# Two helices against the loops of a CHAP domain

A surface made mostly of loops poses an awkward chemical problem. It mixes aromatic rings and small nonpolar patches with charged side chains and exposed backbone, so a binder has to cover the greasy parts without leaving buried polar groups unpaired. Here that surface belonged to a CHAP domain-containing protein from Pseudomonadota, and the partner was a helical minibinder of 63 residues. All structures were computed, and every verdict on binding is a prediction drawn from a modelled interface, with nothing measured.

Target sequence: MSSMPRRLRPSRRLLLSGIPATLLASLLVSTPGFAQSCCGPITPNGKRLLQRLDASGVDHLWLPYKPVEWETGELDPNPYAKPAATHCSAFVAAFGKQLGVYILRPPEHSPTLLANAQMRWLLTDGPSSGWRPLADAAAAQQSANLGNLVVAAYENPDPHKAGHIAFIRPGVPTAARLASEGPDVTQAGASNALSMPLKRAFSHHRGAWPDEIRYYEHPIAWPS

Starting binder: STPSPADRARIADLREQLVEFREFFDDEILPEADEMDRGELDRTAANYQQAVDNTERQIAELQ

Co-folded model of the target and the binder:
């Protein structure tokens, strides 16, 4: 069951050439995707992280333009509560807190332009709080697969406009898929999603993908 | 009558928020609208309008 199939080959229909059944071309088999994932397998802790991300509720909480409690994403019952266009930074802070990971949040910083402030905080105070920078999207995917909390962050060059921040999901993309669209993310944003490609998640910030997004990891204390 | 200094500061903050709401909708939501799920777009547009209306009402109450 495990690994009869095969040696992999090319862009061509190698599997059909000459030896009919086998094979070379085309048909199907095997499976380049399995053999060529970029960033290592999802470990047991990565699977725990994935389960927590899927249970976050972000698909129906932290809704755009709604007034929410930052920590729960639920509607604030105060009829005069101040809504925000998006809640990306609140979601990241709230989910991080549930896992014992701090990132800048209320009351230390108001919700106003918090994603930009989180990016600056990651650069300045993040290391003393356990955050470490990662070199690129592939390192981010690998780190999430190991069960670290990983953020992708973009600081808006206009300080009066919002940045964006999202969690890297454990996953096994091909190298080509990673290069073209980045890892999948879990986010609150203009579109709240349990899973969407990072490139799409940051598409409203022209020029962000691929080179202006920064990645940071933080360990999670998983039960043994 | 005339708003207090604190009320004037709050009005200014609320007006800045209206600008942010409108700019985000115009610059971030509308350009991606064709790629959004229709139900999601309709809900977000309704939430946007409600946020604008509520903010304008708060300004009016302070004046």
């Amino acid at each position: 069951m495990s690994s009869m199939p095969r040696r992999l080959r090319p862009s061509r229909r190698l599997l059909l050439s000459g030896i009919p059944a086998t094979l070379l071309a085309s048909l199907l088999v095997s499976t380049p995707g399995f053999a060529q994932s970029c960033c290592g397998p999802i470990t047991p802790n990565g699977k725990r992280l994935l389960q927590r991300l899927d249970a976050s509720g972000v698909d129906h909480l932290w809704l755009p333009y709604k007034p929410v409690e930052w920590e729960t994403g639920e509607l604030d019952p105060n009829p005069y509560a101040k809504p925000a266009a998006t809640h990306c930074s609140a979601f990241v802070a709230a989910f991080g807190k549930q896992l014992g990971v701090y990132i800048l949040r209320p009351p230390e910083h108001s919700p106003t332009l918090l994603a930009n402030a989180q990016m600056r905080w990651l650069l300045t105070d993040g290391p003393s709080s356990g955050w470490r920078p990662l070199a690129d999207a592939a390192a981010a995917q690998q780190s999430a697969n190991l069960g670290n909390l990983v953020v992708a962050a973009y600081e808006n060059p206009d300080p009066h406009k919002a940045g964006h921040i999202a969690f890297i999901r454990p996953g096994v993309p091909t190298a080509a898929r990673l290069a073209s669209e980045g890892p999948d993310v879990t986010q609150a944003g203009a579109s709240n999603a349990l899973s969407m490609p990072l490139k799409r998640a940051f598409s409203h910030h022209r020029g962000a993908w691929p080179d202006e997004i920064r990645y940071y990891e933080h360990p999670i204390a998983w039960p043994s | 009558s005339t708003p207090s200094p604190a009320d004037r500061a709050r009005i200014a903050d609320l007006r800045e928020q209206l600008v942010e709401f409108r700019e985000f909708f115009d610059d971030e939501i509308l350009p991606e609208a064709d790629e959004m799920d229709r139900g999601e777009l309709d809900r977000t547009a309704a939430n946007y309008q409600q946020a604008v209306d509520n903010t304008e009402r708060q300004i009016a109450e302070l004046q």

In the starting model, both binder helices surrounded the target's Y65. The first also ran past target residues K82 to T86, A190 and H204, while the second met P64, K66, Y80 and S191. Each mutant was built on the working design, the best one up to that point, and compared with it.

## The second helix along P64, K66 and Y80

N47M+Q58V was expected to be a much weaker binder than the starting design. The binder's N47 had hydrogen-bonded to the backbone of target P64 and rested against K66, while Q58 lay on target Y80. Methionine cannot replace that amide bond, and valine has less reach than glutamine. The mutant could not be placed reliably on the target, so neither loss could be singled out.

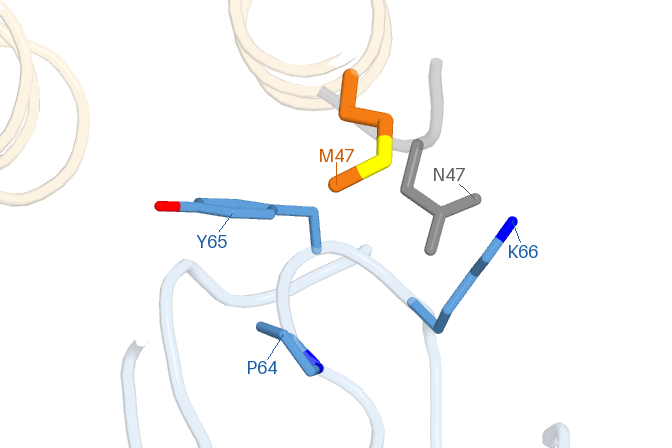
N47M beside target P64, Y65 and K66, with the old side chain in gray, the new one in orange and target residues in blue, as in all close-ups. Each close-up shows one of several predicted models, with close polar atoms joined by dashes; the text follows the consensus of the predictions, so the two can differ.

## The first helix over Y65 and P83

F21Q was also expected to bind far more weakly. The binder's F21 had covered target Y65, P83 and A84, and its backbone had hydrogen-bonded to Y65. With glutamine there, no dependable complex emerged. Since this was the only mutation, it suggested that a polar amide was a poor substitute on this largely nonpolar patch.

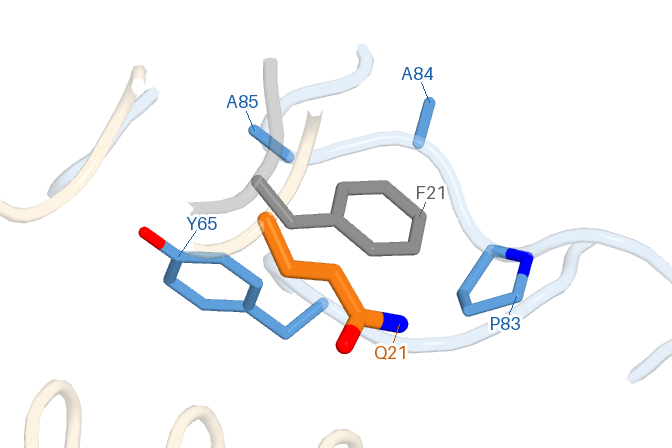
F21Q with target Y65, P83, A84 and A85.

With F21L+E28Q, the expectation was a much stronger binder, and it became the working design. Leucine kept the contact and backbone hydrogen bond with target Y65, although it covered less of the neighbouring loop. The binder's E28 had simply leaned on target H204, whereas Q28 formed hydrogen bonds with H204, including its backbone, and with H205. Binder T44 also gained contact with target P64. An amide can donate to a backbone carbonyl where a carboxylate cannot, which plausibly helped, but the two mutations were not separated.

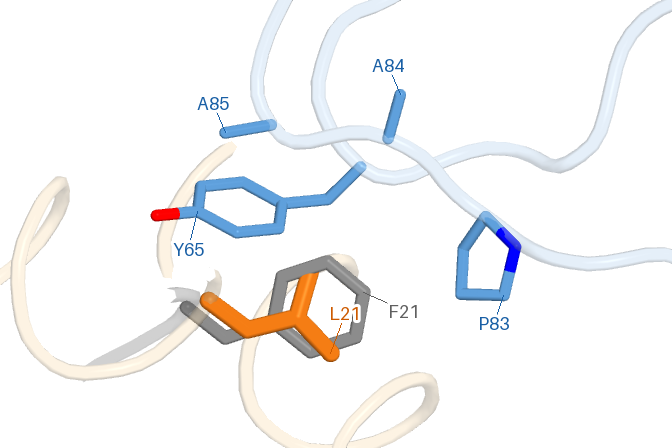
F21L with target Y65, P83, A84 and A85.

F25W was expected to be a stronger binder and was carried forward. Both rings lay against target Y65, and both residues hydrogen-bonded to it through their backbone. The unchanged contacts did not explain the gain, though the broader indole may have covered the tyrosine more fully.

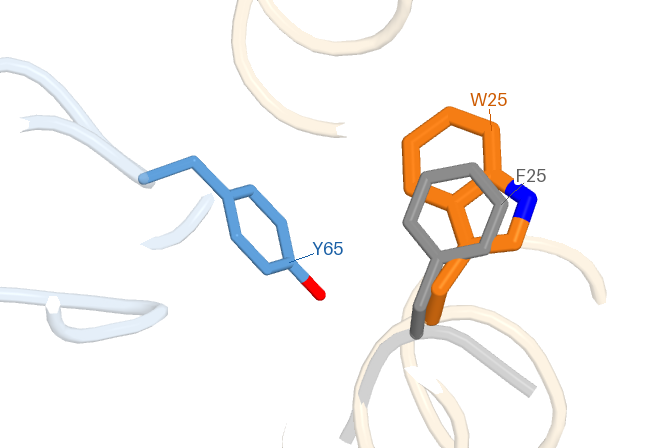
F25W against target Y65.

## Around K82, A190 and S191

Q17L+E40L+T44F gave what was expected to be a far weaker binder. L17 kept glutamine's contact with target K82 and added P83, but L40 only grazed target S191, where glutamate had sat closely. T44 had touched target P64 and Y65 and hydrogen-bonded to the backbone of A190. F44 reached P64 and A190 but lost the bond and the tyrosine. Although binder N47 gained a hydrogen bond to target K66, L21 left P83, and I29 left Y65 and A190. The bulky ring may have pried the central contacts apart, but all three mutations remained suspects.

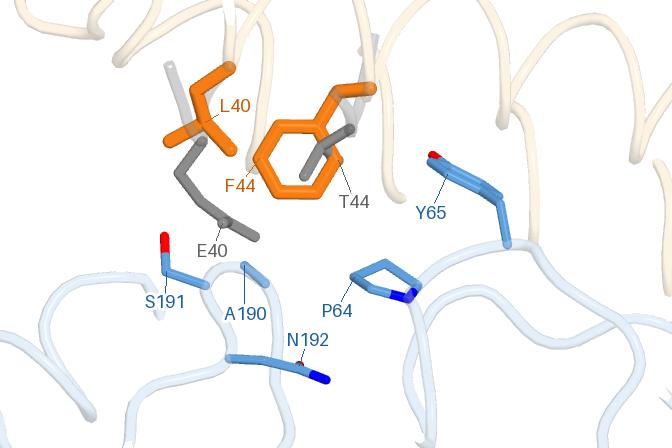
T44F and E40L near target P64, Y65, A190, S191 and N192.

I29Q was expected to bind about as well as the working design and was not kept. Isoleucine had touched target Y65 and A190, while glutamine found no lasting partner and the binder shifted. Binder L14, Q17 and L21 made new contacts along the target's K82 to A85 stretch, but L21 left P83, and both L21 and W25 lost their backbone bonds to Y65. The gains and losses apparently cancelled.

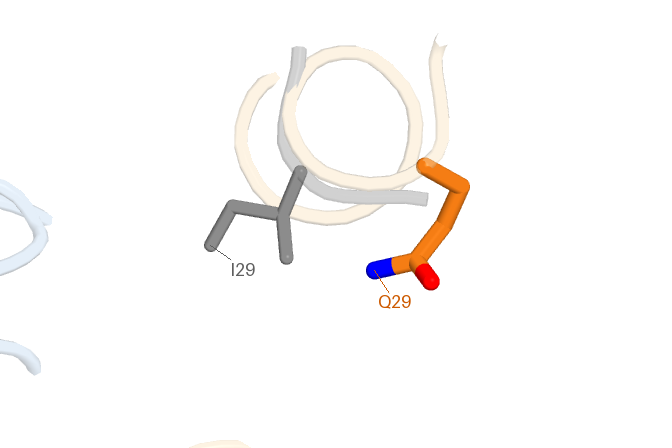
I29Q, with the old binder laid onto the new pose and no target residue close enough to draw.

For Q17Y+Q58L, a much weaker binder was expected. The binder's two glutamines had rested on target K82 and Y80, respectively, and the mutant had no trustworthy placement. Tyrosine may have been too bulky beside the lysine, or leucine a poor match for an exposed edge. Q58 had now been replaced in two unfavourable mutants, though never alone.

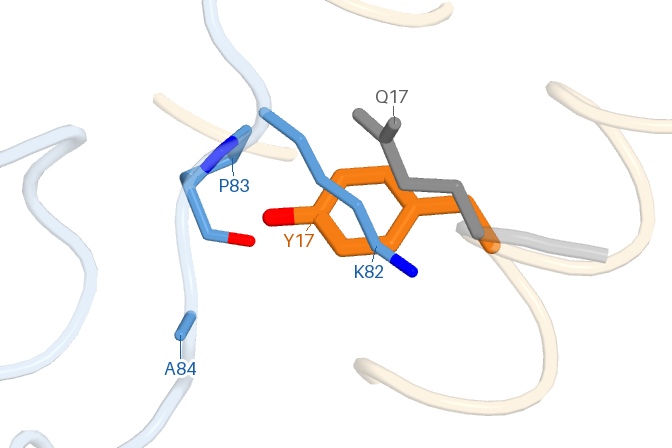
Q17Y near target K82, P83 and A84, with the mutant laid onto the earlier design's pose.

## From Y65 to the H204 loop

L21I+E32P+M36F was expected to be a far weaker binder. In the working design, L21 touched target Y65 and P83, E32 lay against S203 and H204 and formed a salt bridge with R206, and M36 met H204 from the binder's connecting loop. The mutant's position on the target was too uncertain to read. Proline removes both the charge and a backbone hydrogen-bond donor and may have distorted the helix, although isoleucine's branching and phenylalanine's bulk could also have interfered.

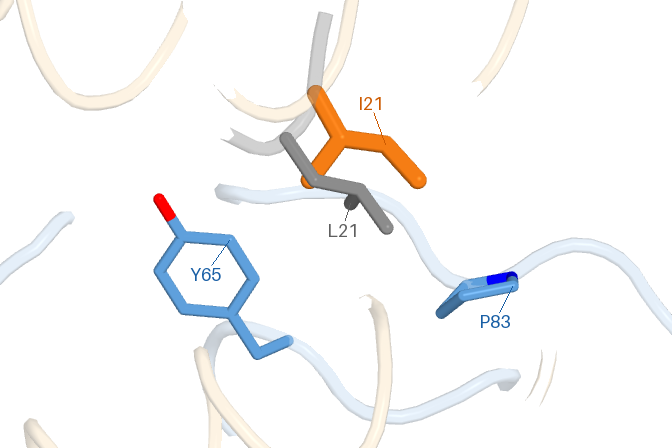
L21I near target Y65 and P83, with the mutant laid onto the earlier design's pose.

Much weaker binding was expected of F24A+Q28N as well. Binder F24 had covered target A85 and T86, and Q28 had lain on H204 with a backbone hydrogen bond to it. No credible complex was obtained. Both mutations shortened side chains, so alanine may have left a gap while asparagine held its amide too far from the target.

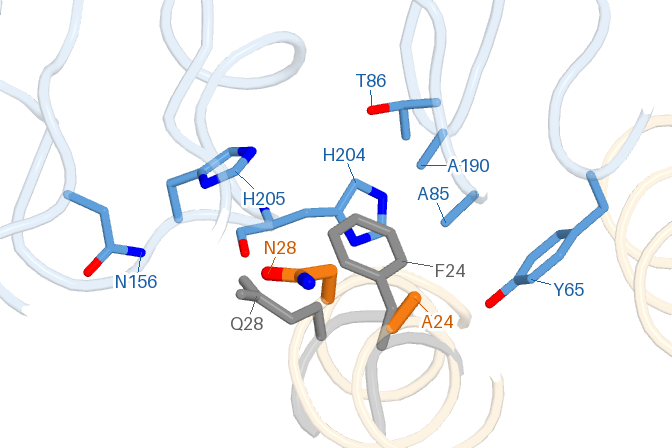
F24A+Q28N among target Y65, A85, T86, N156, A190, H204 and H205, with the mutant laid onto the earlier design's pose.

P31Q, a single mutation, was expected to make a much weaker binder. Proline and glutamine each only brushed target R206, so the contacts offered no explanation. The proline may have shaped the end of the binder's first helix in a way that positioned its neighbours.

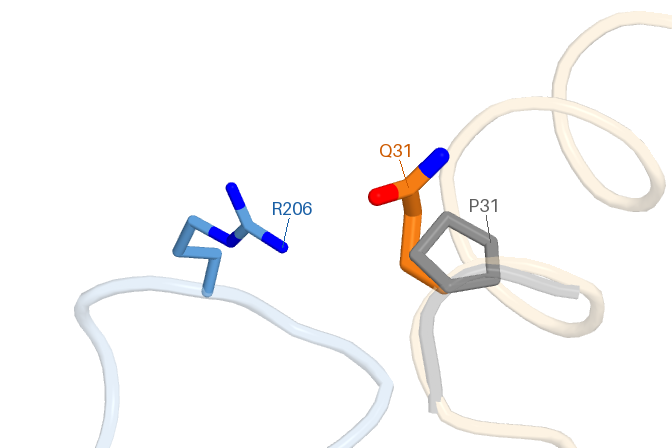
P31Q beside target R206.

## The flanks at K66, K82 and R206

The mutant W25F+E32T+N47S was expected to be a weaker binder. F25 kept the same contacts with target Y65 but reversed an earlier gain. T32 stayed against target S203 and H204, trading the R206 salt bridge for a hydrogen bond to H204. S47 lost asparagine's bond to the target's P64 backbone and hardly reached that loop. Binder E35 gained contact with target S203, while T44 left P64. The smaller ring at 25 probably contributed, and the short serine may have added to the cost.

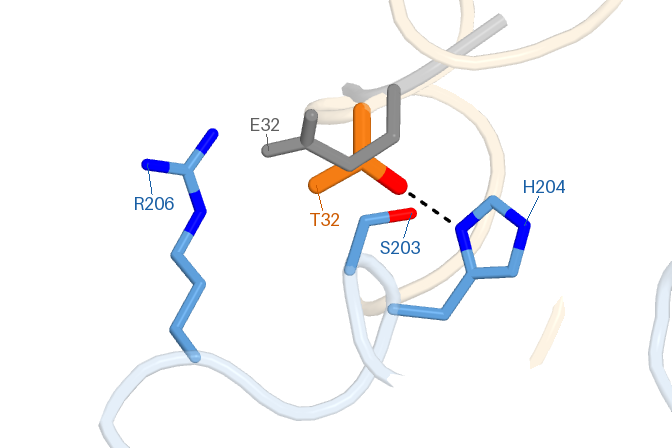
E32T with target S203, H204 and R206.

Q17V+E20D+N47D was expected to bind far more weakly than the working design. Binder Q17 had rested on target K82, E20 had formed a salt bridge with it, and N47 had bonded to the P64 backbone. The mutant yielded no reliable binding arrangement. Shorter side chains at 17 and 20 may have fallen short of the lysine, and aspartate at 47 could not donate a hydrogen bond as asparagine could.

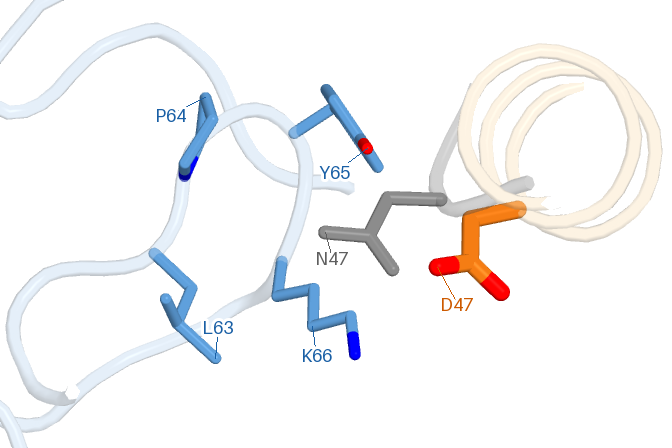
N47D beside target L63, P64, Y65 and K66.

## Between Y65, A190 and H204

I29Q+E32M+Q50E was expected to be a stronger binder and became the working design. This time Q29 kept isoleucine's contacts with target Y65 and A190 and added hydrogen bonds to Y65 and the A190 backbone. M32 gave up target S203 and the R206 salt bridge, settling against S191, A201 and H204. E50 turned a hydrogen bond with target K66 into a salt bridge.

Elsewhere, binder F24 reached target Y65, and M36 and E40 engaged S191, while L21 lost P83 and the backbone bonds from L21 and W25 to Y65 disappeared. Because I29Q alone had made little difference, the gain needed at least one of its companions. Methionine may have seated the helix where glutamine could find its partners.

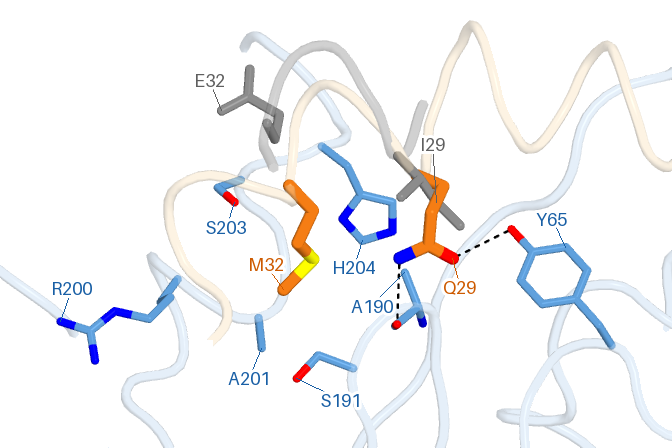
E32M and I29Q among target Y65, A190, S191, R200, A201, S203 and H204.

With F24V+D42N, a weaker binder was expected. F24 had spanned target Y65, A85, T86 and A190, but valine reached only Y65 and A85. Neither residue at binder position 42 held a steady contact. Binder L14, E20 and L21 gained contacts at target K82 or A85, while D27 lost its salt bridge to K161, M36 left S191, and E40 lost its bond to that serine. Removing the ring was the likelier cause, though it was not tested alone.

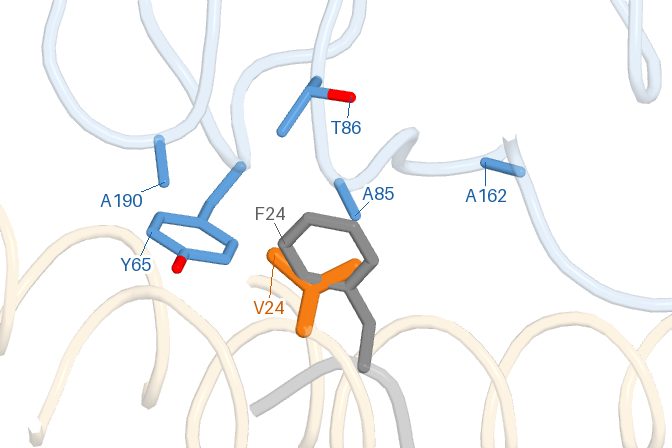
F24V with target Y65, A85, T86, A162 and A190.

Q28E+Q29V was likewise expected to be a weaker binder. In the working design, Q28 hydrogen-bonded to the backbone of target A162. Glutamate lost that bond and kept only the contact with H204. Valine lost both of Q29's hydrogen bonds and scarcely met target Y65 or A190. The backbone bonds from binder L21 and W25 to Y65 returned, and P31 reached H204, but these evidently did not make up for the two amides.

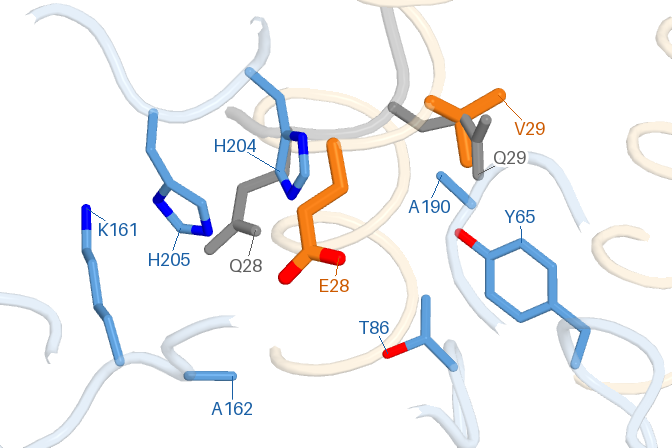
Q28E+Q29V among target Y65, T86, K161, A162, A190, H204 and H205.

## The assembled interface

The best design overall carried F21L+F25W+E28Q+I29Q+E32M+Q50E. It was expected to be a much stronger binder than the starting design, and its interface was modelled with confidence.

Final binder: STPSPADRARIADLREQLVELREFWDDQQLPMADEMDRGELDRTAANYQEAVDNTERQIAELQ

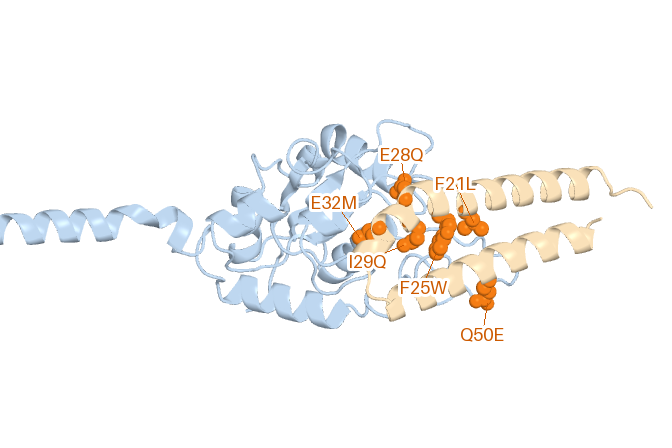
The whole final complex, with the target in pale blue, the binder in pale orange and side chains that differ from the start as orange spheres.

## What the target wants

The predictions favoured a well-covered target Y65, surrounded by binder F24, W25, Q29, T44, N47 and Y48. Tryptophan at 25 was the one gain traced to a single mutation, and a large ring at 24 appeared useful for reaching target A85, T86 and A190. Position 21 suited a nonpolar residue such as leucine, even though it had no firm contact in the final model.

Beside this core, the predictions favoured glutamines at binder 28 and 29, long enough to bond to the target backbone at A162 and A190, together with a flexible methionine at 32 against S191, A201 and H204. Around the rim, the binder's acidic E20, D27, E35 and E50 paired with target K82, K161, R200 and K66, respectively, and E40 bonded to S191.

The clearest mutations to avoid were F21Q and P31Q, each predicted to be very costly by itself. The evidence against shrinking binder positions 24 or 28, putting proline at 32 or a bulky ring at 44, and replacing Q17, N47 or Q58 came only from combined mutations. There the predictions favoured caution, especially where a hydrogen bond to the target's loop backbone would be lost.